Designing a nanobody against a putative endonuclease from Gammaproteobacteria

Target, the putative endonuclease (possibly a single domain of it): MEKEAACQWHLYVIEMANGALYTGITTDVERRLAEHRAGRGAKALRGKGPLQLVYQQAVGDRGEALRLEAGVKRLSAQGKRRWMAERRVKA

Starting nanobody, numbered sequentially rather than by an antibody scheme: QVQLVESGGGLVQAGDSLRLSCAASGRLSGLFVMGWFRQAPGKERERVASIIWSDGSTDYADSVKGRFTISRDNAKRTLYLQMNTLKPEDTAVYYCAAIFYSNTRYWGQGTQVTVSS

Folding the sequences together gives this model.
Amino acid sequence: MEKEAACQWHLYVIEMANGALYTGITTDVERRLAEHRAGRGAKALRGKGPLQLVYQQAVGDRGEALRLEAGVKRLSAQGKRRWMAERRVKA
Amino acid sequence: QVQLVESGGGLVQAGDSLRLSCAASGRLSGLFVMGWFRQAPGKERERVASIIWSDGSTDYADSVKGRFTISRDNAKRTLYLQMNTLKPEDTAVYYCAAIFYSNTRYWGQGTQVTVSS
Repeated sequence: MEKEAACQWHLYVIEMANGALYTGITTDVERRLAEHRAGRGAKALRGKGPLQLVYQQAVGDRGEALRLEAGVKRLSAQGKRRWMAERRVKA
Repeated sequence: QVQLVESGGGLVQAGDSLRLSCAASGRLSGLFVMGWFRQAPGKERERVASIIWSDGSTDYADSVKGRFTISRDNAKRTLYLQMNTLKPEDTAVYYCAAIFYSNTRYWGQGTQVTVSS
């Protein structure tokens, strides 16, 4: 159960073995990734290993994170990579 | 680890073309994006063009769209920037960058492009 009011929420993206991408939010990316890898996380990721964390960013409160997550989830895998690339190439 | 060497810069007249090359050596496992950045005197470094290594999709700064083309040769591990219709405002040091999924970034030492009117 994610802590809600006082915690910094993060958006993260995981690459599955087949190249597909999963978007999520959490207050603790390391813990959540471990849960996914152990098969205790999202159903969509079960059996899809090895899983690689390919992106994370701090967002803010839970509402901000949920809104960003919804937007990113609507993107195709190629769209997600373009979205991530834009954030990585801003220098 | 990864070394990037730019070449192809020089002094040209407005309206001329130049092609920059960036040779990459070292281990490219985990490479996400390669790109060209530039820094003019007194300005911050800005993205010019980028290419996502896995699928070749490209993106450009608005100021260079239609004039510059980024491309790659995977076999030669080389990134290119074709710069057409050069303007004095394109004058800068141009840097090649390799950006990994880990968020590690490698930079070349840069190549000077100077466009006189």

All structures and binding effects described here are predicted by computer, not measured in the laboratory.

1. The first mutant changes S to Y at position 50 and T to Y at position 58, both in the nanobody's CDR2, and predicted binding is stronger. S50 only grazes target V89, whereas Y50 lies against target A85, E86 and V89 and hydrogen-bonds to R82 and E86. Position 58 keeps its backbone hydrogen bond to target R82, and framework R47 gains a salt bridge with target E86. Tyrosine's broad ring and hydroxyl plausibly suit this partly nonpolar, partly charged surface, although neither edit is tested alone. This mutant becomes the reference.

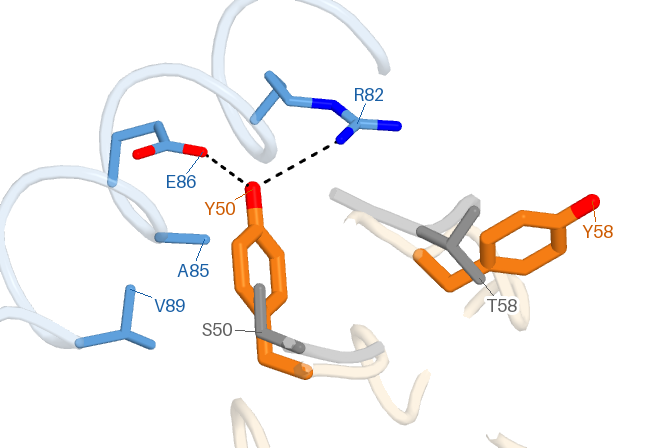
The edits at positions 50 (S to Y) and 58 (T to Y) with target R82, A85, E86 and V89; in close-ups, old side chains are gray, new ones orange and target residues blue. Each close-up shows one of several predicted models, with close polar atoms joined by dashes; the description keeps to bonds found in a majority of the models.

2. Changing F to W at position 32 in CDR1, together with F to D at position 100 in CDR3, is predicted to be severely damaging. In the reference, F32 rests against M84, A85 and R88 of a target helix, and F100 makes a backbone hydrogen bond to R88. The mutant yields no reliable model of the complex. Tryptophan may be too large, or aspartate a poor substitute for a hydrophobic ring, but the two effects cannot be separated.

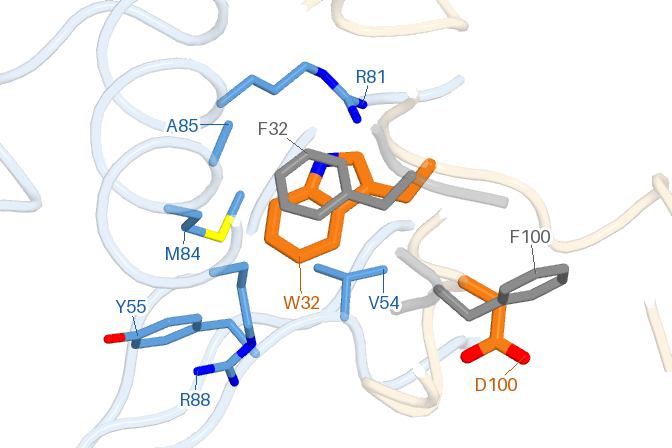
Positions 32 (F to W) and 100 (F to D) with target V54, Y55, R81, M84, A85 and R88.

3. An edit of S to T at position 102 in CDR3 is predicted to be tolerated, with essentially no change. Neither residue makes a lasting contact with the target, so the added methyl group probably has little to act on. The edit is not kept.

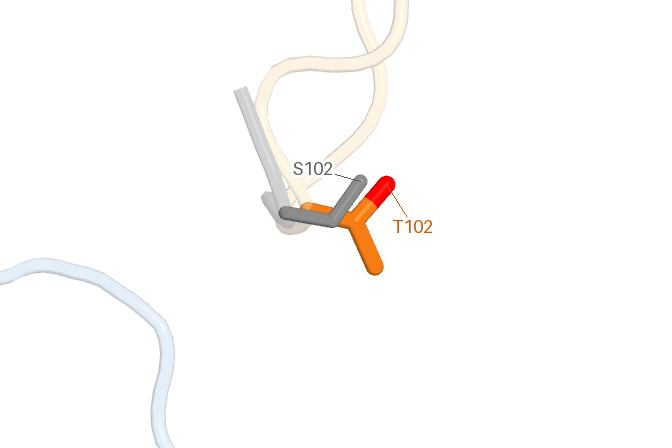
Position 102 (S to T), with no target residue near enough to be drawn.

4. With Y to R at position 50 and S to D at position 54, both in CDR2, predicted binding is much weaker. The mutant cannot be placed on the target with certainty. It gives up the tyrosine that covers target A85, E86 and V89, and adds a positive charge that could be repelled by target R82. Nanobody S54 only brushes target R81, and although aspartate might pair with that arginine, its own effect is unknown.

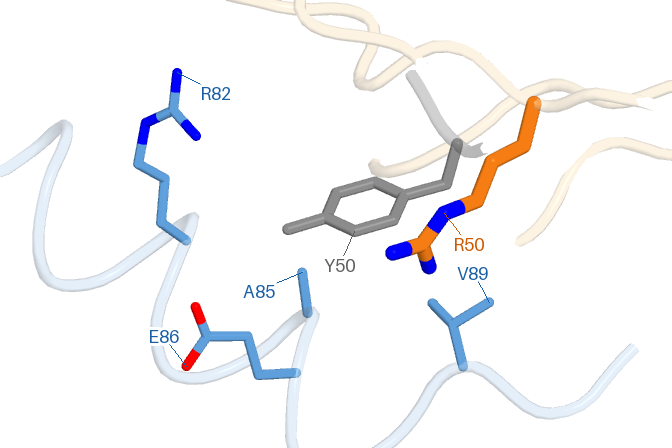
Position 50 (Y to R) with target R82, A85, E86 and V89.

5. The edit V to P at position 33 in CDR1 is predicted to be highly damaging. V33 sits against the small nonpolar side chains of target A85 and V89, and with proline no dependable bound arrangement emerges. Proline is similar in size, but it restricts the backbone and lacks an amide hydrogen, so it may distort the segment that also carries F32.

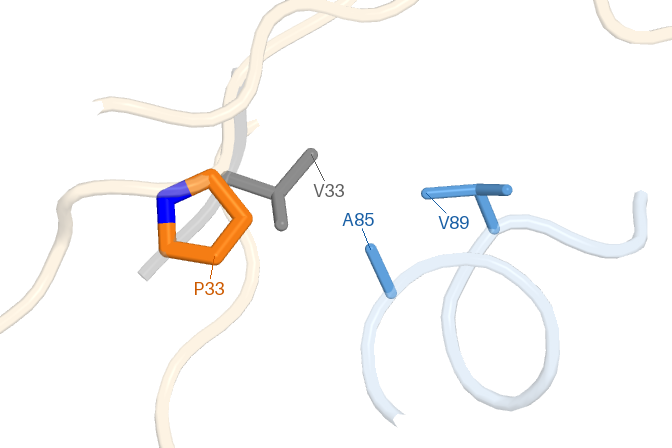
Position 33 (V to P) with target A85 and V89, the mutant superimposed on the reference complex.

6. Predicted binding is far weaker for F to L at position 32 combined with D to N at position 59 in CDR2. L32 still reaches target M84, A85 and R88. D59 forms a salt bridge with target R82, despite lying near the like charge of E86, whereas neutral N59 holds no lasting contact. Nanobody V33 also loses target V89, framework F37 loses target A91, and the R47 salt bridge disappears. The missing charge, the missing ring or both could be loosening the interface.

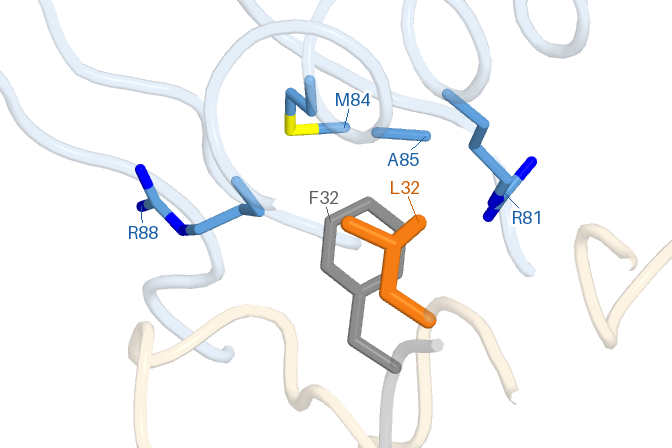
Position 32 (F to L) with target R81, M84, A85 and R88.

7. On its own, F to V at position 32 makes predicted binding much weaker and leaves no credible model of the complex. Valine is hydrophobic but short and branched, and probably cannot span target M84, A85 and R88 as the phenyl ring does. Nonpolar character alone appears insufficient here.

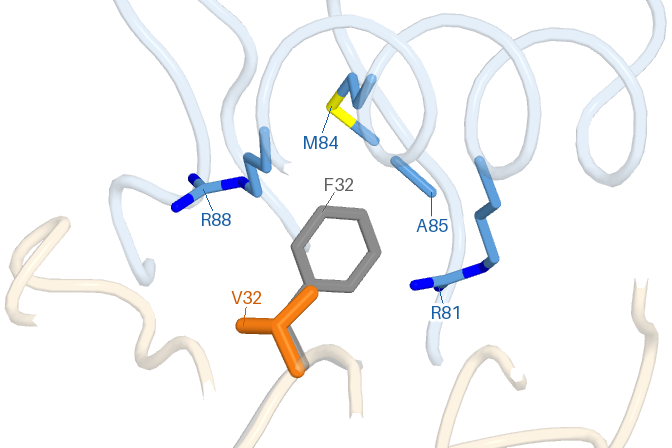
Position 32 (F to V) with target R81, M84, A85 and R88.

8. Changing V to M at position 33 is predicted to be damaging. Methionine retains the contacts with target A85 and V89, and nanobody S54 gains a hydrogen bond to target R81. However, nanobody Y50 and I99 both lose target V89, and F37 loses target A91. The longer side chain seems to keep its own partners while holding its neighbors away from the target's C-terminal loop.

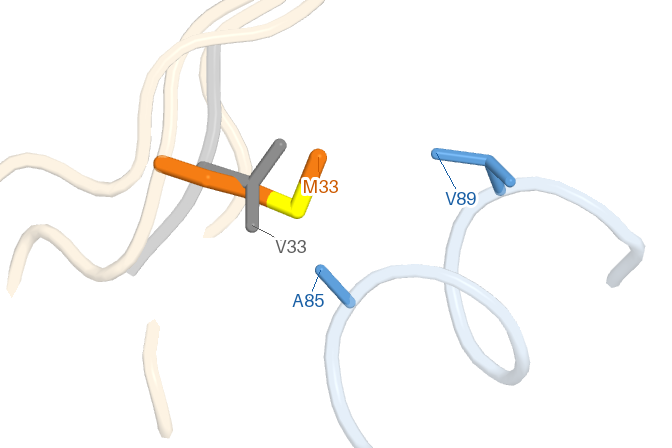
Position 33 (V to M) with target A85 and V89.

9. Predicted binding is about the same after N to G at position 103 in CDR3. Asparagine lies against target R88, while glycine makes only a glancing contact. That the side chain can be removed suggests it contributes little in this reference, which stays in place.

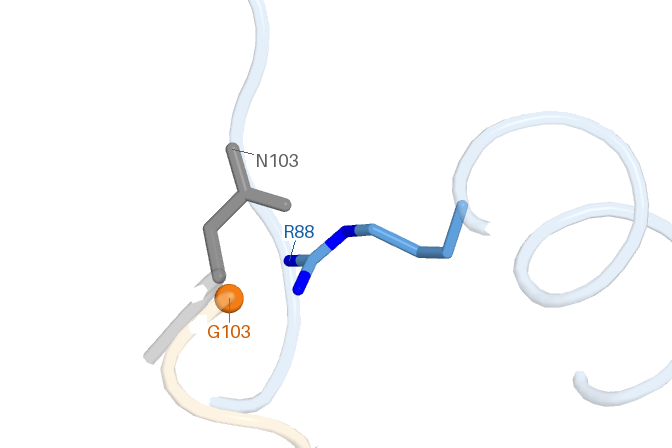
Position 103 (N to G) with target R88.

10. A mutant with V to Y at position 33 and N to S at position 103 has weaker predicted binding. Y33 keeps target A85 and hydrogen-bonds to the backbone of R88 but loses V89, while S103 scarcely reaches R88. Nanobody R47 gains a hydrogen bond to the backbone of target A85, and R105 meets target A91. Against these gains, F37 loses target V89 and A91, and Y50 loses V89. Since glycine is tolerated at 103, crowding at 33 is the likelier cause, echoing the methionine mutant.

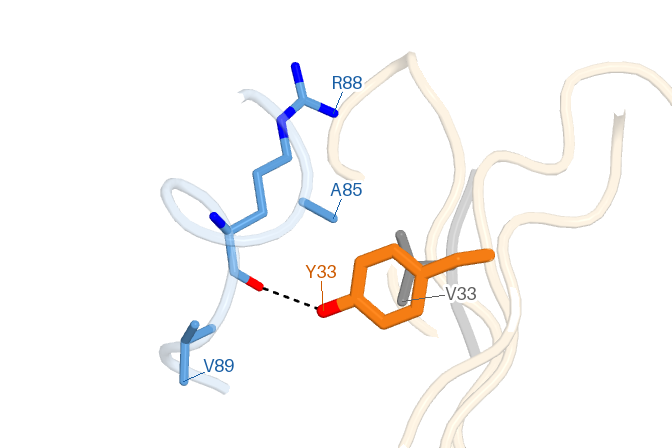
Position 33 (V to Y) with target A85, R88 and V89.

11. The edit S to Y at position 54 is predicted to be advantageous. Where serine only skims target R81, tyrosine lies against it and extends to G19 on a target strand. An aromatic ring can rest along an arginine side chain and come close to the backbone at a glycine, so the gain probably comes from covering more surface. This mutant becomes the reference, carrying Y50, Y54 and Y58.

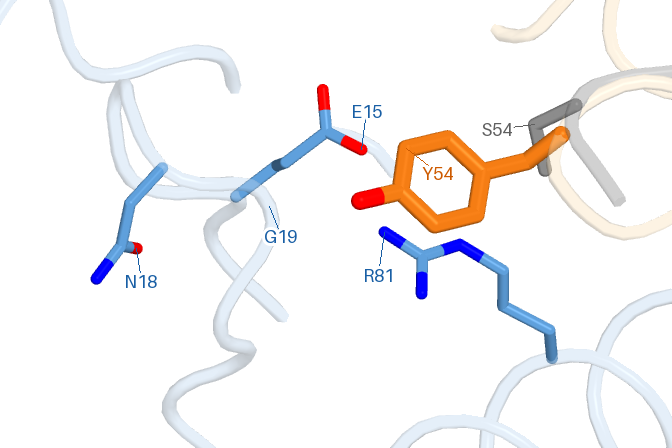
Position 54 (S to Y) with target E15, N18, G19 and R81.

12. Combining Y to R at position 50 with D to E at position 59 gives far weaker predicted binding, with no trustworthy model of the complex. In the reference, Y50 covers target A85, E86 and V89 and hydrogen-bonds to E86, while D59 pairs with target R82. Glutamate keeps the charge, but its extra length could misalign that pair or increase repulsion from E86. Both mutants with R50 fare very poorly, which casts suspicion on the arginine without isolating it.

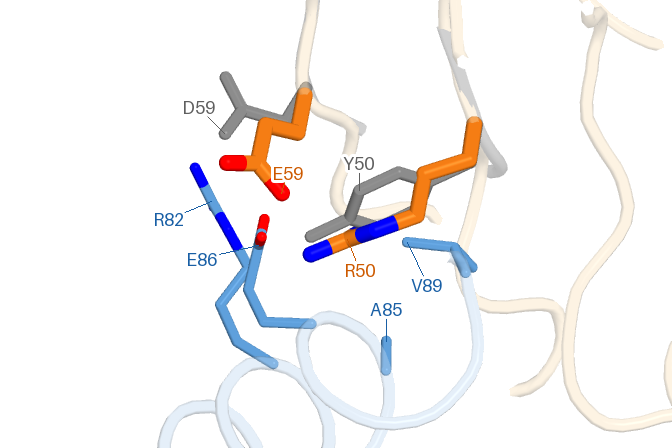
Positions 50 (Y to R) and 59 (D to E) with target R82, A85, E86 and V89, the mutant overlaid on the reference complex.

13. The pair V to E at position 33 and Y to W at position 58 is predicted to be severely damaging. The mutant's placement is too uncertain to read contacts from. In this reference V33 meets target A85 and V89, while Y58 has only a marginal contact with target R82. Burying a carboxylate against alanine and valine would be costly, making glutamate a plausible cause, though tryptophan may contribute.

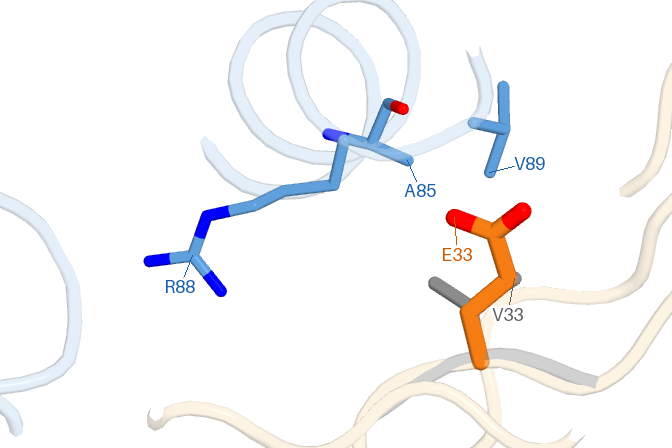
Position 33 (V to E) with target A85, R88 and V89, the mutant superimposed on the reference complex.

14. With Y to T at position 58 and N to Q at position 103, predicted binding is stronger. Restoring the original threonine brings back the backbone hydrogen bond to target R82. Q103 lies against target R88 and hydrogen-bonds to it, just as N103 does in this reference. Meanwhile, nanobody Y50 and R47 both lose their interactions with target E86. The contacts do not fully explain the gain, and neither edit can take sole credit. This mutant becomes the reference.

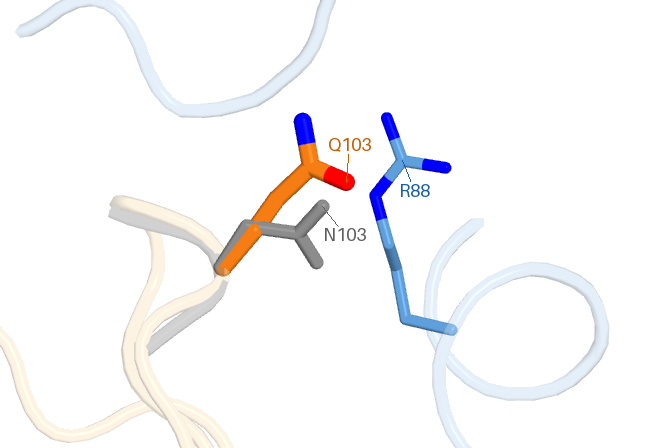
Position 103 (N to Q) with target R88.

15. Changing F to W at position 32 and Y to F at position 101 in CDR3 makes predicted binding much weaker. No convincing complex is obtained. In the reference, F32 covers target M84, A85 and R88, and Y101 touches V54 on a target strand. The edit at 101 removes only a hydroxyl, and W32 also appears in the much weaker second mutant, so an oversized ring at 32 is the more likely, though unproven, explanation.

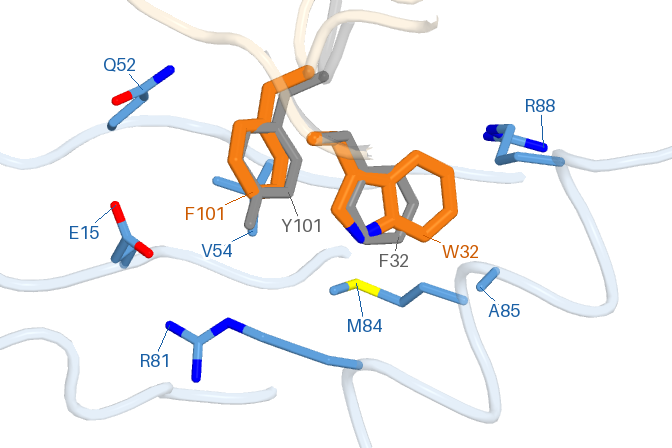
Positions 32 (F to W) and 101 (Y to F) with target E15, Q52, V54, R81, M84, A85 and R88, the mutant overlaid on the reference complex.

16. The edit F to T at position 32 is predicted to be highly damaging. Threonine retains target R88 but loses M84 and A85. Nanobody V33, I99 and R105 pick up contacts with target A85, R88 and the V89 backbone, respectively, yet framework F37 and R45 lose target A91, and Y54 loses target G19. As with valine, a small side chain apparently cannot replace the ring, and the effects reach across the interface.

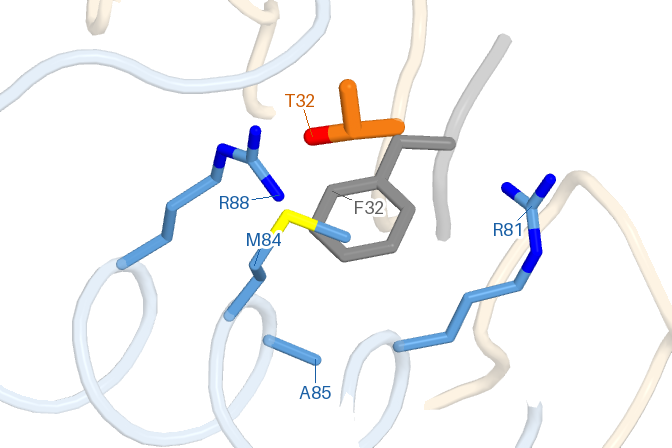
Position 32 (F to T) with target R81, M84, A85 and R88.

The best design overall is mutant 14, which carries S to Y at position 50, S to Y at position 54 and N to Q at position 103. Its predicted binding is much stronger than that of the starting nanobody, and its interface is modelled with confidence.

Final sequence: QVQLVESGGGLVQAGDSLRLSCAASGRLSGLFVMGWFRQAPGKERERVAYIIWYDGSTDYADSVKGRFTISRDNAKRTLYLQMNTLKPEDTAVYYCAAIFYSQTRYWGQGTQVTVSS

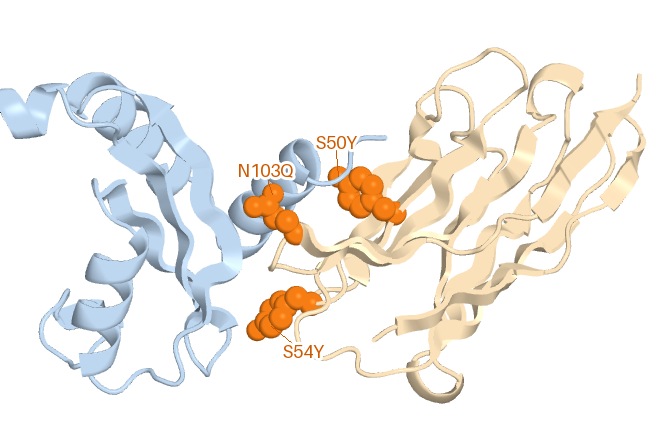
The whole final complex, with the target pale blue, the nanobody pale orange and side chains that differ from the start shown as orange spheres.

Against this target, the predictions favor a binder that covers the helix from R81 to R88 and the following loop from V89 to A91. They favor phenylalanine at nanobody position 32, against target M84, A85 and R88, and a compact valine at 33. Nanobody V33, F37, Y50 and I99 gather around target V89, while F37 and R45 meet target A91. Tyrosine suits position 50, over target A85 and V89, and position 54, over target R81 and G19, with the clearest evidence at 54. Nanobody I52 adds nonpolar contact along the helix, and Y101 reaches target V54.

Among polar contacts, the preferred design has the T58 backbone bonded to target R82, Q103 to target R88, and R105 to the target backbone at R88 and K90. Positions 102 and 103 appear to allow some variation. The predictions argue against shrinking F32 and against proline or longer side chains at 33. Tryptophan at 32, glutamate at 33, arginine at 50 and replacements of D59 or F100 are also best avoided, although each is seen only alongside another edit.